The binder covers a largely helical surface of a helix-turn-helix domain protein from Methanothrix. This surface mixes positively charged arginines with leucines, a methionine and exposed tyrosines. The binder is a nanobody (VHH) of 126 residues, with three binding loops, CDR1 to CDR3, on a supporting framework.

Target sequence: MSSDKKAETRWWDGAVGHRYALEVLQHPLRRRMLILIANGIKETDQIAMKLGLAAPLAEYHLQMLEKALVIEQAEGGWGITPTGELYLEHVEAKR

Starting design: QVQLVESGGGPVEAGGSLRLSCAASGRTDRISDMAWFRQAPGKEREFLSVLNWRTGFTSIADSVKGRFTMSRDPAKITVYLQMNGLKPEDTAVYYCAATLRGYESDSDNELDLFDWGQGTQVTVSS

Structure prediction before any mutation:
Amino acid sequence: MSSDKKAETRWWDGAVGHRYALEVLQHPLRRRMLILIANGIKETDQIAMKLGLAAPLAEYHLQMLEKALVIEQAEGGWGITPTGELYLEHVEAKR
Amino acid sequence: QVQLVESGGGPVEAGGSLRLSCAASGRTDRISDMAWFRQAPGKEREFLSVLNWRTGFTSIADSVKGRFTMSRDPAKITVYLQMNGLKPEDTAVYYCAATLRGYESDSDNELDLFDWGQGTQVTVSS
């Protein structure tokens, strides 16, 4: 755990990180965001528009997904991580 | 489900302050997020602020940033909206809302994912 990144590092500590990601993904809007991002919708404003969310509310949920390490910032916007792809398999029945 | 009861609304003069409270009961062990919205007559319900229950992290709409602050008391399972510098355009019914972990919805409307309080009226006079 790096002292200069302690909050984000603590969110991803083995079993604690896994439980946190599962908790985060119990929220239906966050599951739908993960699916959109996995399908290539990368920009916050576009995600907000597709879900009918005010931009600050969309950003809030995206930050929760990022802290859960299921998405990350990448070139062109948000991208799904390998961890996010694993959880996506468990979300597929809800597409 | 969770029951939400707002309080602290009422008349206030422009430039004044109010603090709204929202106490939660019922399935509070499942609360994921709590939020404040408002609805002025003839307008759509407007998002103001959201708080993550686990961490206390908040986000606030640009329209009220700098004037409104959301906070919580975990022991009382209560959230607050501190409203400063109130203007006549802040006149509205203010709603507390919550999302629960594990709730499933087929709706594309994000407002359907919330449990809602009954609302509290804020009236800002000139």

All structures and effects described here come from computation, and none from experiment. Residues are numbered sequentially along each chain, not by an antibody scheme. Every edit is made in the binder, and each round is compared with the reference, the best design up to that point.

## Round 1: N52D

Q: The binder's N52, in CDR2, lies against target Y60 and M64 and has a backbone hydrogen bond with Y60. What does N52D do?

A: It is predicted to strengthen binding and becomes the reference. Aspartate makes the same contacts, so they do not explain the gain. Its negative charge may suit this arginine-rich surface.

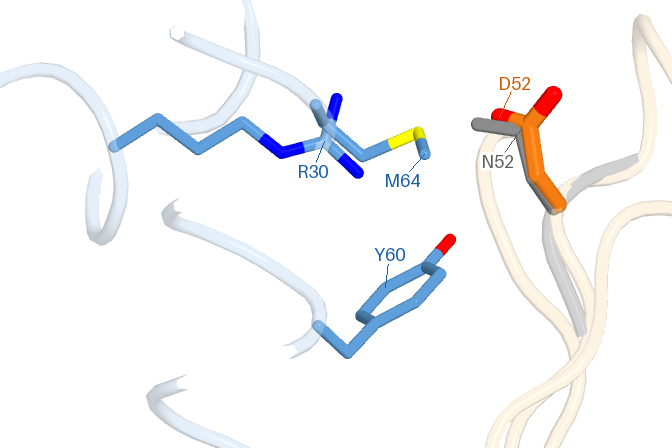
N52D near target R30, Y60 and M64, with the old side chain in gray, the new one in orange and target residues in blue. In every panel, a dashed line is a polar contact in that particular model; the description keeps to bonds found in a majority of the models.

## Round 2: D52N/E110Y

Q: Binder D52 meets target Y60 and M64, while E110, in CDR3, rests on target G52 and L53. How does D52N/E110Y fare?

A: Predicted binding is about the same, and the reference stays. Y110 adds contact with target L29 and L57, N52 loses target M64, and binder S32 gains a hydrogen bond to target R30. Since round 1 favors aspartate, a gain from the tyrosine may be offsetting a loss at 52.

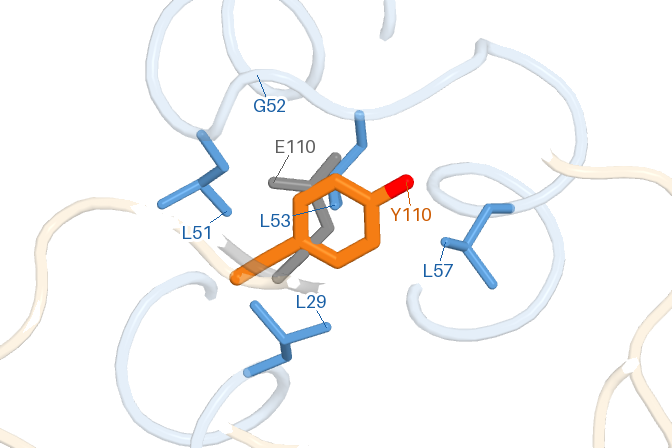
E110Y with target L29, L51, G52, L53 and L57.

## Round 3: R101Q

Q: In CDR3, binder R101 leans on target Q26. What follows from R101Q?

A: No real change in binding is predicted, so the edit is dropped. Glutamine only grazes target Q26, which suggests that the arginine's contact is worth little.

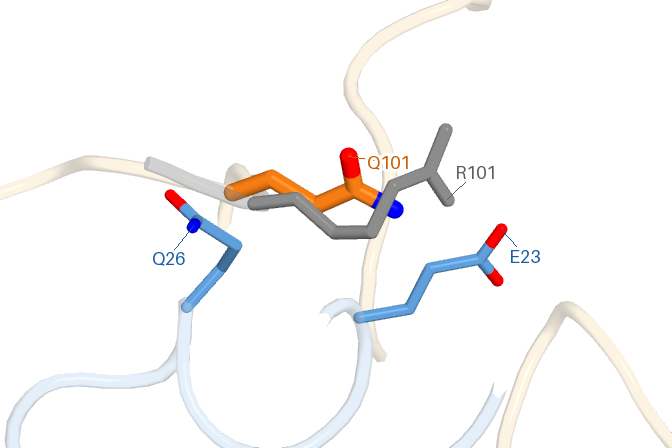
R101Q beside target E23 and Q26.

## Round 4: F114Y

Q: Binder F114, in CDR3, has no lasting contact with the target. What is the effect of F114Y?

A: The edit is predicted to strengthen binding and is carried forward. Tyrosine only brushes target L57, and binder F57 loses contact with target Q63, so the contacts offer little explanation. The added hydroxyl might help position the loop.

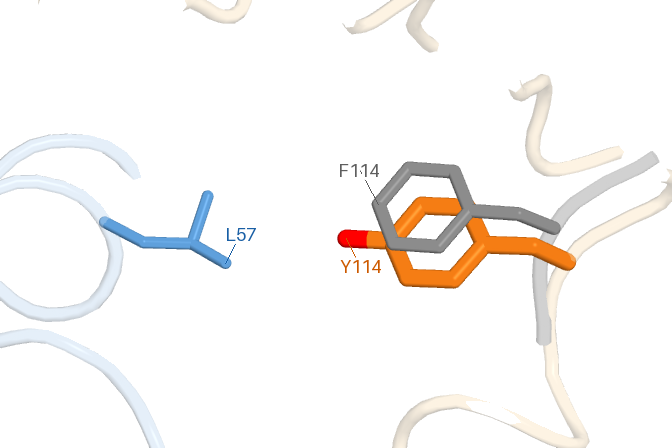
F114Y and target L57.

## Round 5: G102D

Q: The backbone of binder G102, in CDR3, hydrogen-bonds to that of target Q26. How does the interface take G102D?

A: Binding is predicted to hold about level, and glycine stays. The backbone bond goes, leaving faint contact with target Q26, and binder E104 loses its salt bridge to target R31. Either these links contribute little or the added negative charge makes up for them.

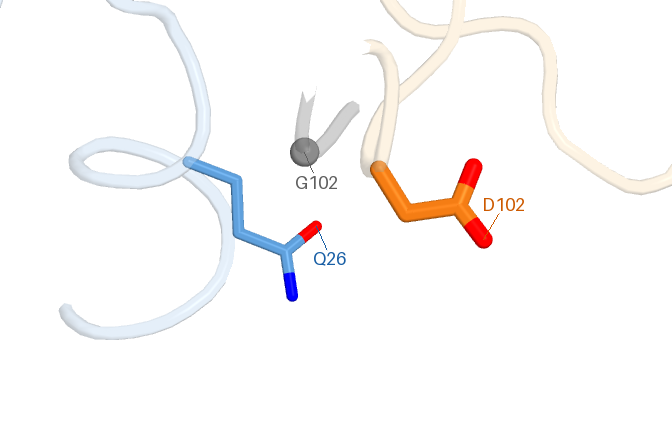
G102D next to target Q26.

## Round 6: V50Y

Q: Binder V50, in CDR2, sits against target L57 and Y60. What happens with V50Y?

A: This is predicted to weaken binding greatly, and it is discarded. The variant yields no reliable bound structure, so its contacts cannot be read. A tyrosine ring is probably too bulky for the space valine fills.

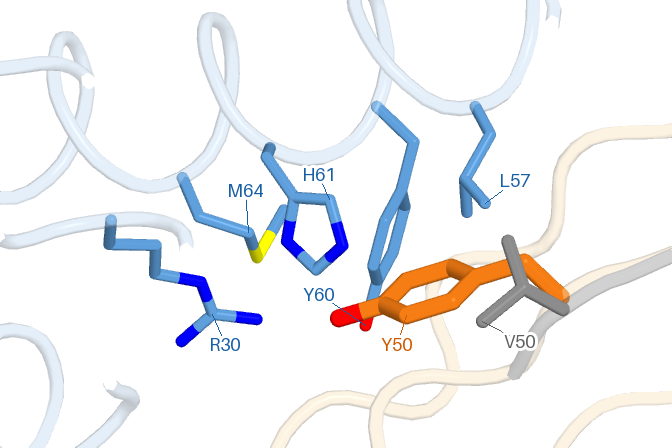
V50Y laid onto the earlier design's pose, with target R30, L57, Y60, H61 and M64.

## Round 7: V50M

Q: At the same valine, against target L57 and Y60, what does V50M do?

A: It is predicted to weaken binding, so valine stays. Methionine reaches both target residues, but the surroundings shift. Binder D33 loses its hydrogen bond to target H27, binder F47 leaves target A54, and binder D52 leaves target Y60. New contacts by binder F57 and E110 do not compensate. The longer side chain probably disturbs a snug fit.

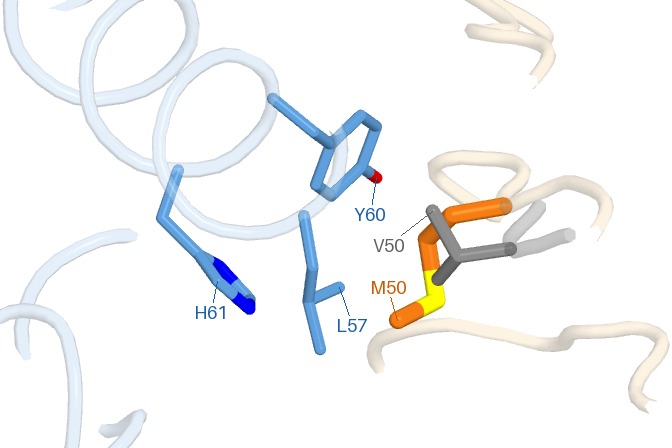
V50M with target L57, Y60 and H61.

## Round 8: E104R

Q: Binder E104, in CDR3, forms a salt bridge with target R31. What comes of reversing its charge with E104R?

A: Predicted binding hardly moves, and the edit is not kept. The bridge disappears and the arginine just skims target P28, while binder F57 picks up target Q63 and K67. As in round 5, the bridge looks dispensable, perhaps because water competes for exposed charges.

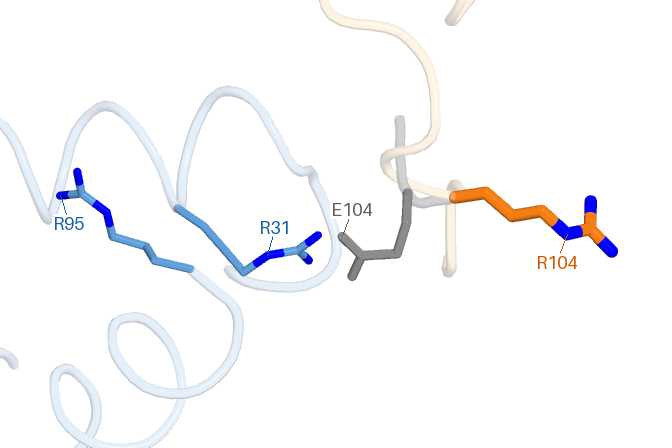
E104R near target R31 and R95.

## Round 9: E110Y

Q: In the current reference, binder E110 touches target L53. How does E110Y fare by itself?

A: The tyrosine is predicted to strengthen binding and joins the reference. It spreads across target L29, G52, L53 and L57. Elsewhere, binder F57 regains target Q63, and binder D52 loses its backbone hydrogen bond to target Y60. A broad aromatic ring likely covers this leucine patch better than a charged glutamate can.

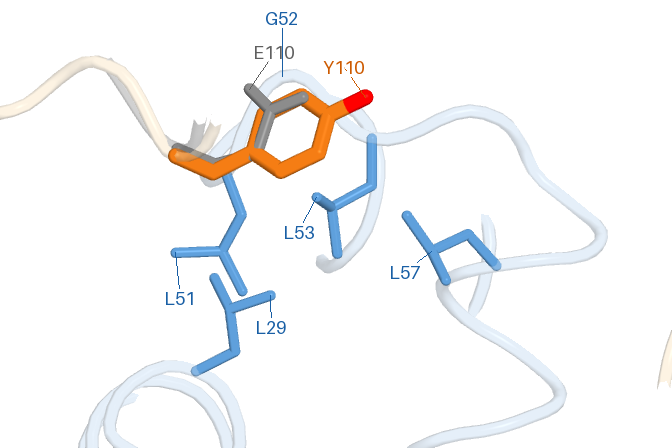
E110Y among target L29, L51, G52, L53 and L57.

## Round 10: V50L/F57N

Q: Binder V50 contacts target L57 and Y60, and binder F57, also in CDR2, lies over target Y60, Q63 and M64. What does V50L/F57N do?

A: The pair is predicted to weaken binding sharply and is dropped. L50 keeps only target Y60, and N57 makes no stable contact. Binder D33 loses its salt bridge to target R30 and its hold on Y60, although binder D52 gains a hydrogen bond to Y60 and binder T99 reaches target P28. The fit around Y60 seems disrupted, but neither edit can be singled out.

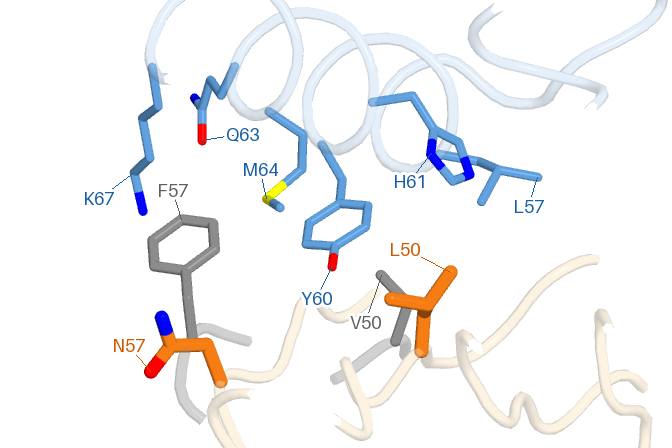
V50L/F57N with target L57, Y60, H61, Q63, M64 and K67.

## Round 11: F57H

Q: Binder F57 covers target Y60, Q63 and M64. What about F57H?

A: Binding is predicted to be much as before, and phenylalanine remains. Histidine keeps target Y60 and M64 but not Q63. A flat ring may be enough here, even a smaller and more polar one.

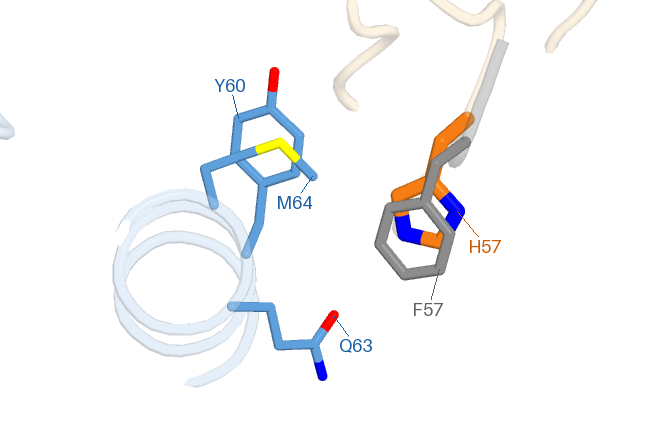
F57H against target Y60, Q63 and M64.

## Round 12: Y103F

Q: Binder Y103, in CDR3, hydrogen-bonds through its backbone to target R31. What results from Y103F?

A: The prediction shows no clear difference, so the reference stands. Phenylalanine makes only glancing contact with target Q26, P28 and R31. Neither the hydroxyl nor the backbone bond appears essential.

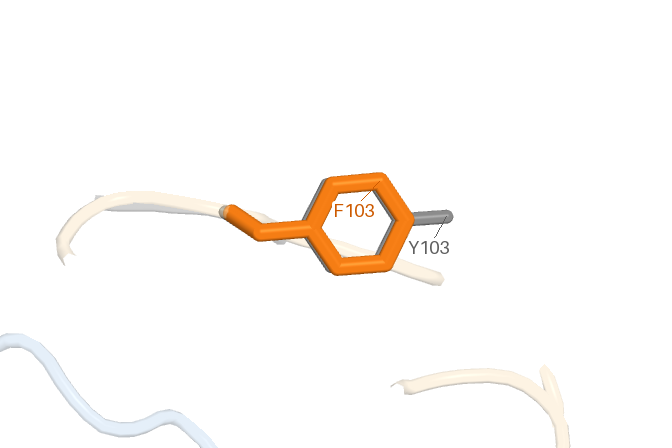
Y103F, with no target residue close enough to be drawn.

## Round 13: R101S

Q: Binder R101 now rests against target E23 and Q26. How does the much smaller side chain of R101S fare?

A: It leaves predicted binding essentially unchanged and is not adopted. Serine retains just a light touch on target Q26. Together with round 3, this suggests that the position needs neither length nor positive charge.

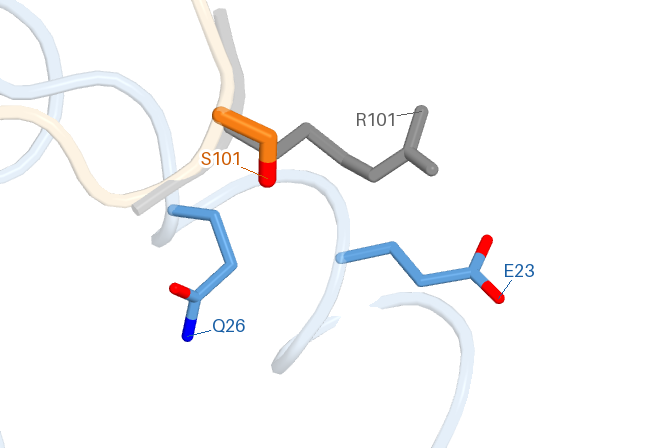
R101S beside target E23 and Q26.

## Round 14: V50I/Y114L

Q: Binder V50 meets target L57 and Y60, and binder Y114 lightly touches target L57. What is the outcome of V50I/Y114L?

A: Together they are predicted to weaken binding by a large margin, and both are discarded. I50 keeps valine's partners, while L114 has no persistent contact. Binder Y110 loses target G52, and binder D52 recovers its backbone bond to target Y60. These modest shifts do not explain so large a loss. Crowding at 50, removal of the ring at 114, or both could be responsible.

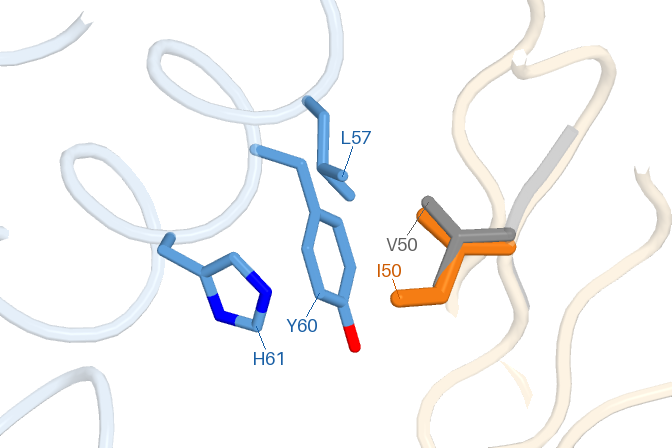
V50I with target L57, Y60 and H61.

## Round 15: D52N

Q: Binder D52 lies against target Y60 and M64. What does D52N do on its own in this reference?

A: Restoring asparagine is predicted to weaken binding, so aspartate stays. The loss comes even though N52 adds hydrogen bonding to target Y60 and binder S32 gains a bond to target R30. Charge seems to matter more here than hydrogen bonds. The result also supports reading round 2 as two effects cancelling.

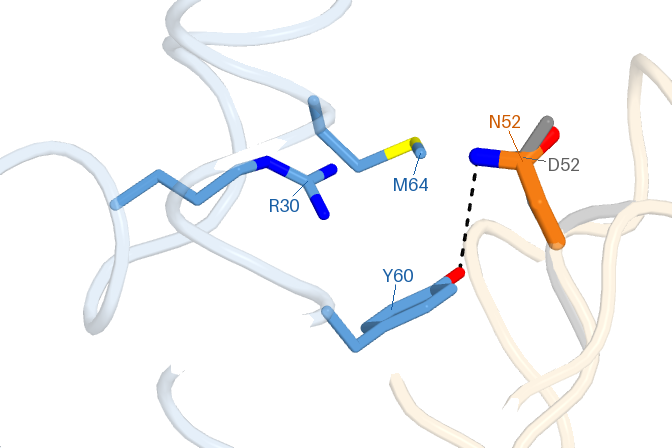
D52N near target R30, Y60 and M64.

## Round 16: T99P/R101A

Q: In CDR3, binder T99 touches target H27, and binder R101 touches target E23 and Q26. How does T99P/R101A fare?

A: This combination is predicted to strengthen binding and becomes the reference. P99 stays against target H27, which binder Y114 now also reaches, and A101 scarcely meets target Q26. Binder D33 gives up its hydrogen bond to H27, and binder F57 leaves target Q63. Proline may stiffen the loop in a useful shape, but neither edit is tested alone, so the gain belongs to the pair.

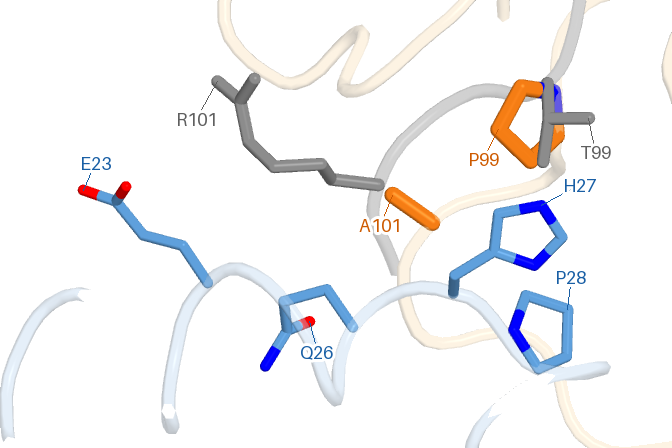
T99P/R101A with target E23, Q26, H27 and P28.

## Round 17: L100P

Q: The neighbouring binder residue, L100, makes slight contact with target Q26 and P28. What does L100P bring?

A: It is predicted to weaken binding, and leucine is retained. P100 has no consistent contact with the target. Binder G102 loses its backbone bond to target Q26 and binder Y114 leaves target H27, though binder F57 regains target Q63. Proline restricts the backbone, and here it probably bends the loop out of a favorable shape.

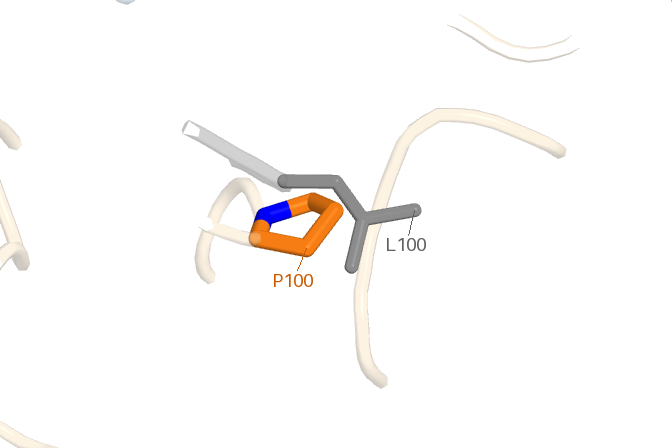
L100P, with no target residue near enough to be drawn.

## Round 18: D52E

Q: Binder D52 still sits against target Y60 and M64. What happens when D52E lengthens the side chain?

A: Predicted binding is comparable, and the reference is unchanged. Glutamate keeps both contacts and adds a salt bridge to target K67, while binder S32 gains a hydrogen bond to target R30. Both acids serve about equally and asparagine does worse than aspartate, which points to negative charge more than any particular bond.

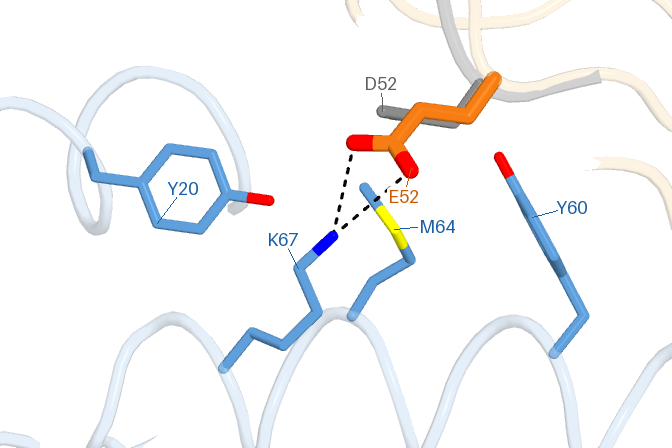
D52E with target Y20, Y60, M64 and K67.

## What this target wants

The best design is the reference from round 16, carrying N52D/T99P/R101A/E110Y/F114Y. It is predicted to bind far more strongly than the starting design, and its interface is modelled with confidence.

Final design: QVQLVESGGGPVEAGGSLRLSCAASGRTDRISDMAWFRQAPGKEREFLSVLDWRTGFTSIADSVKGRFTMSRDPAKITVYLQMNGLKPEDTAVYYCAAPLAGYESDSDNYLDLYDWGQGTQVTVSS

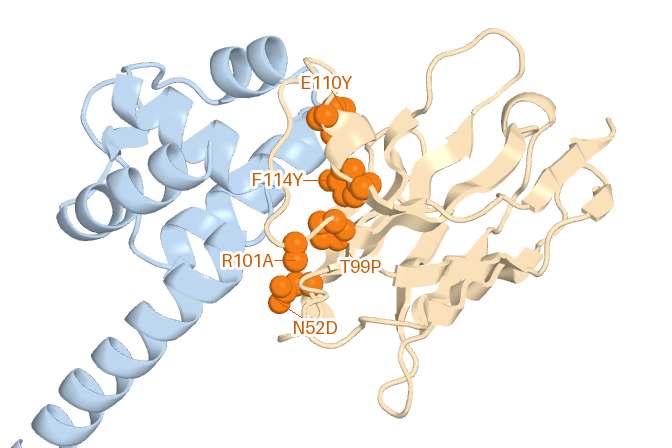
The whole final complex, with the target in pale blue, the binder in pale orange and the side chains that differ from the start as orange spheres.

The modelled interface centres on target Y60, which is surrounded by binder D33, V50, D52, F57 and S59. D33 also forms a salt bridge with target R30, and framework residue F47 covers target A54, P56 and L57. Around Y60, the predictions favor a small hydrophobic valine at binder position 50 and an acid at 52, and they accept either phenylalanine or histidine at 57.

In CDR3, the predictions favor tyrosine at 110 to cover target L29, L53 and L57, with binder L113 meeting target P28, L29 and R32. They also favor tyrosine at 114 and the pairing of P99 with A101, which leaves P99 and Y114 against target H27. Binder positions 101 to 104 tolerate the single edits tried, even when a hydrogen bond or salt bridge is lost.

The predictions argue against asparagine at binder position 52, proline at 100 and extra bulk at 50. Every variant with a larger residue at 50 is predicted to bind more weakly, although leucine and isoleucine are tested only alongside other edits.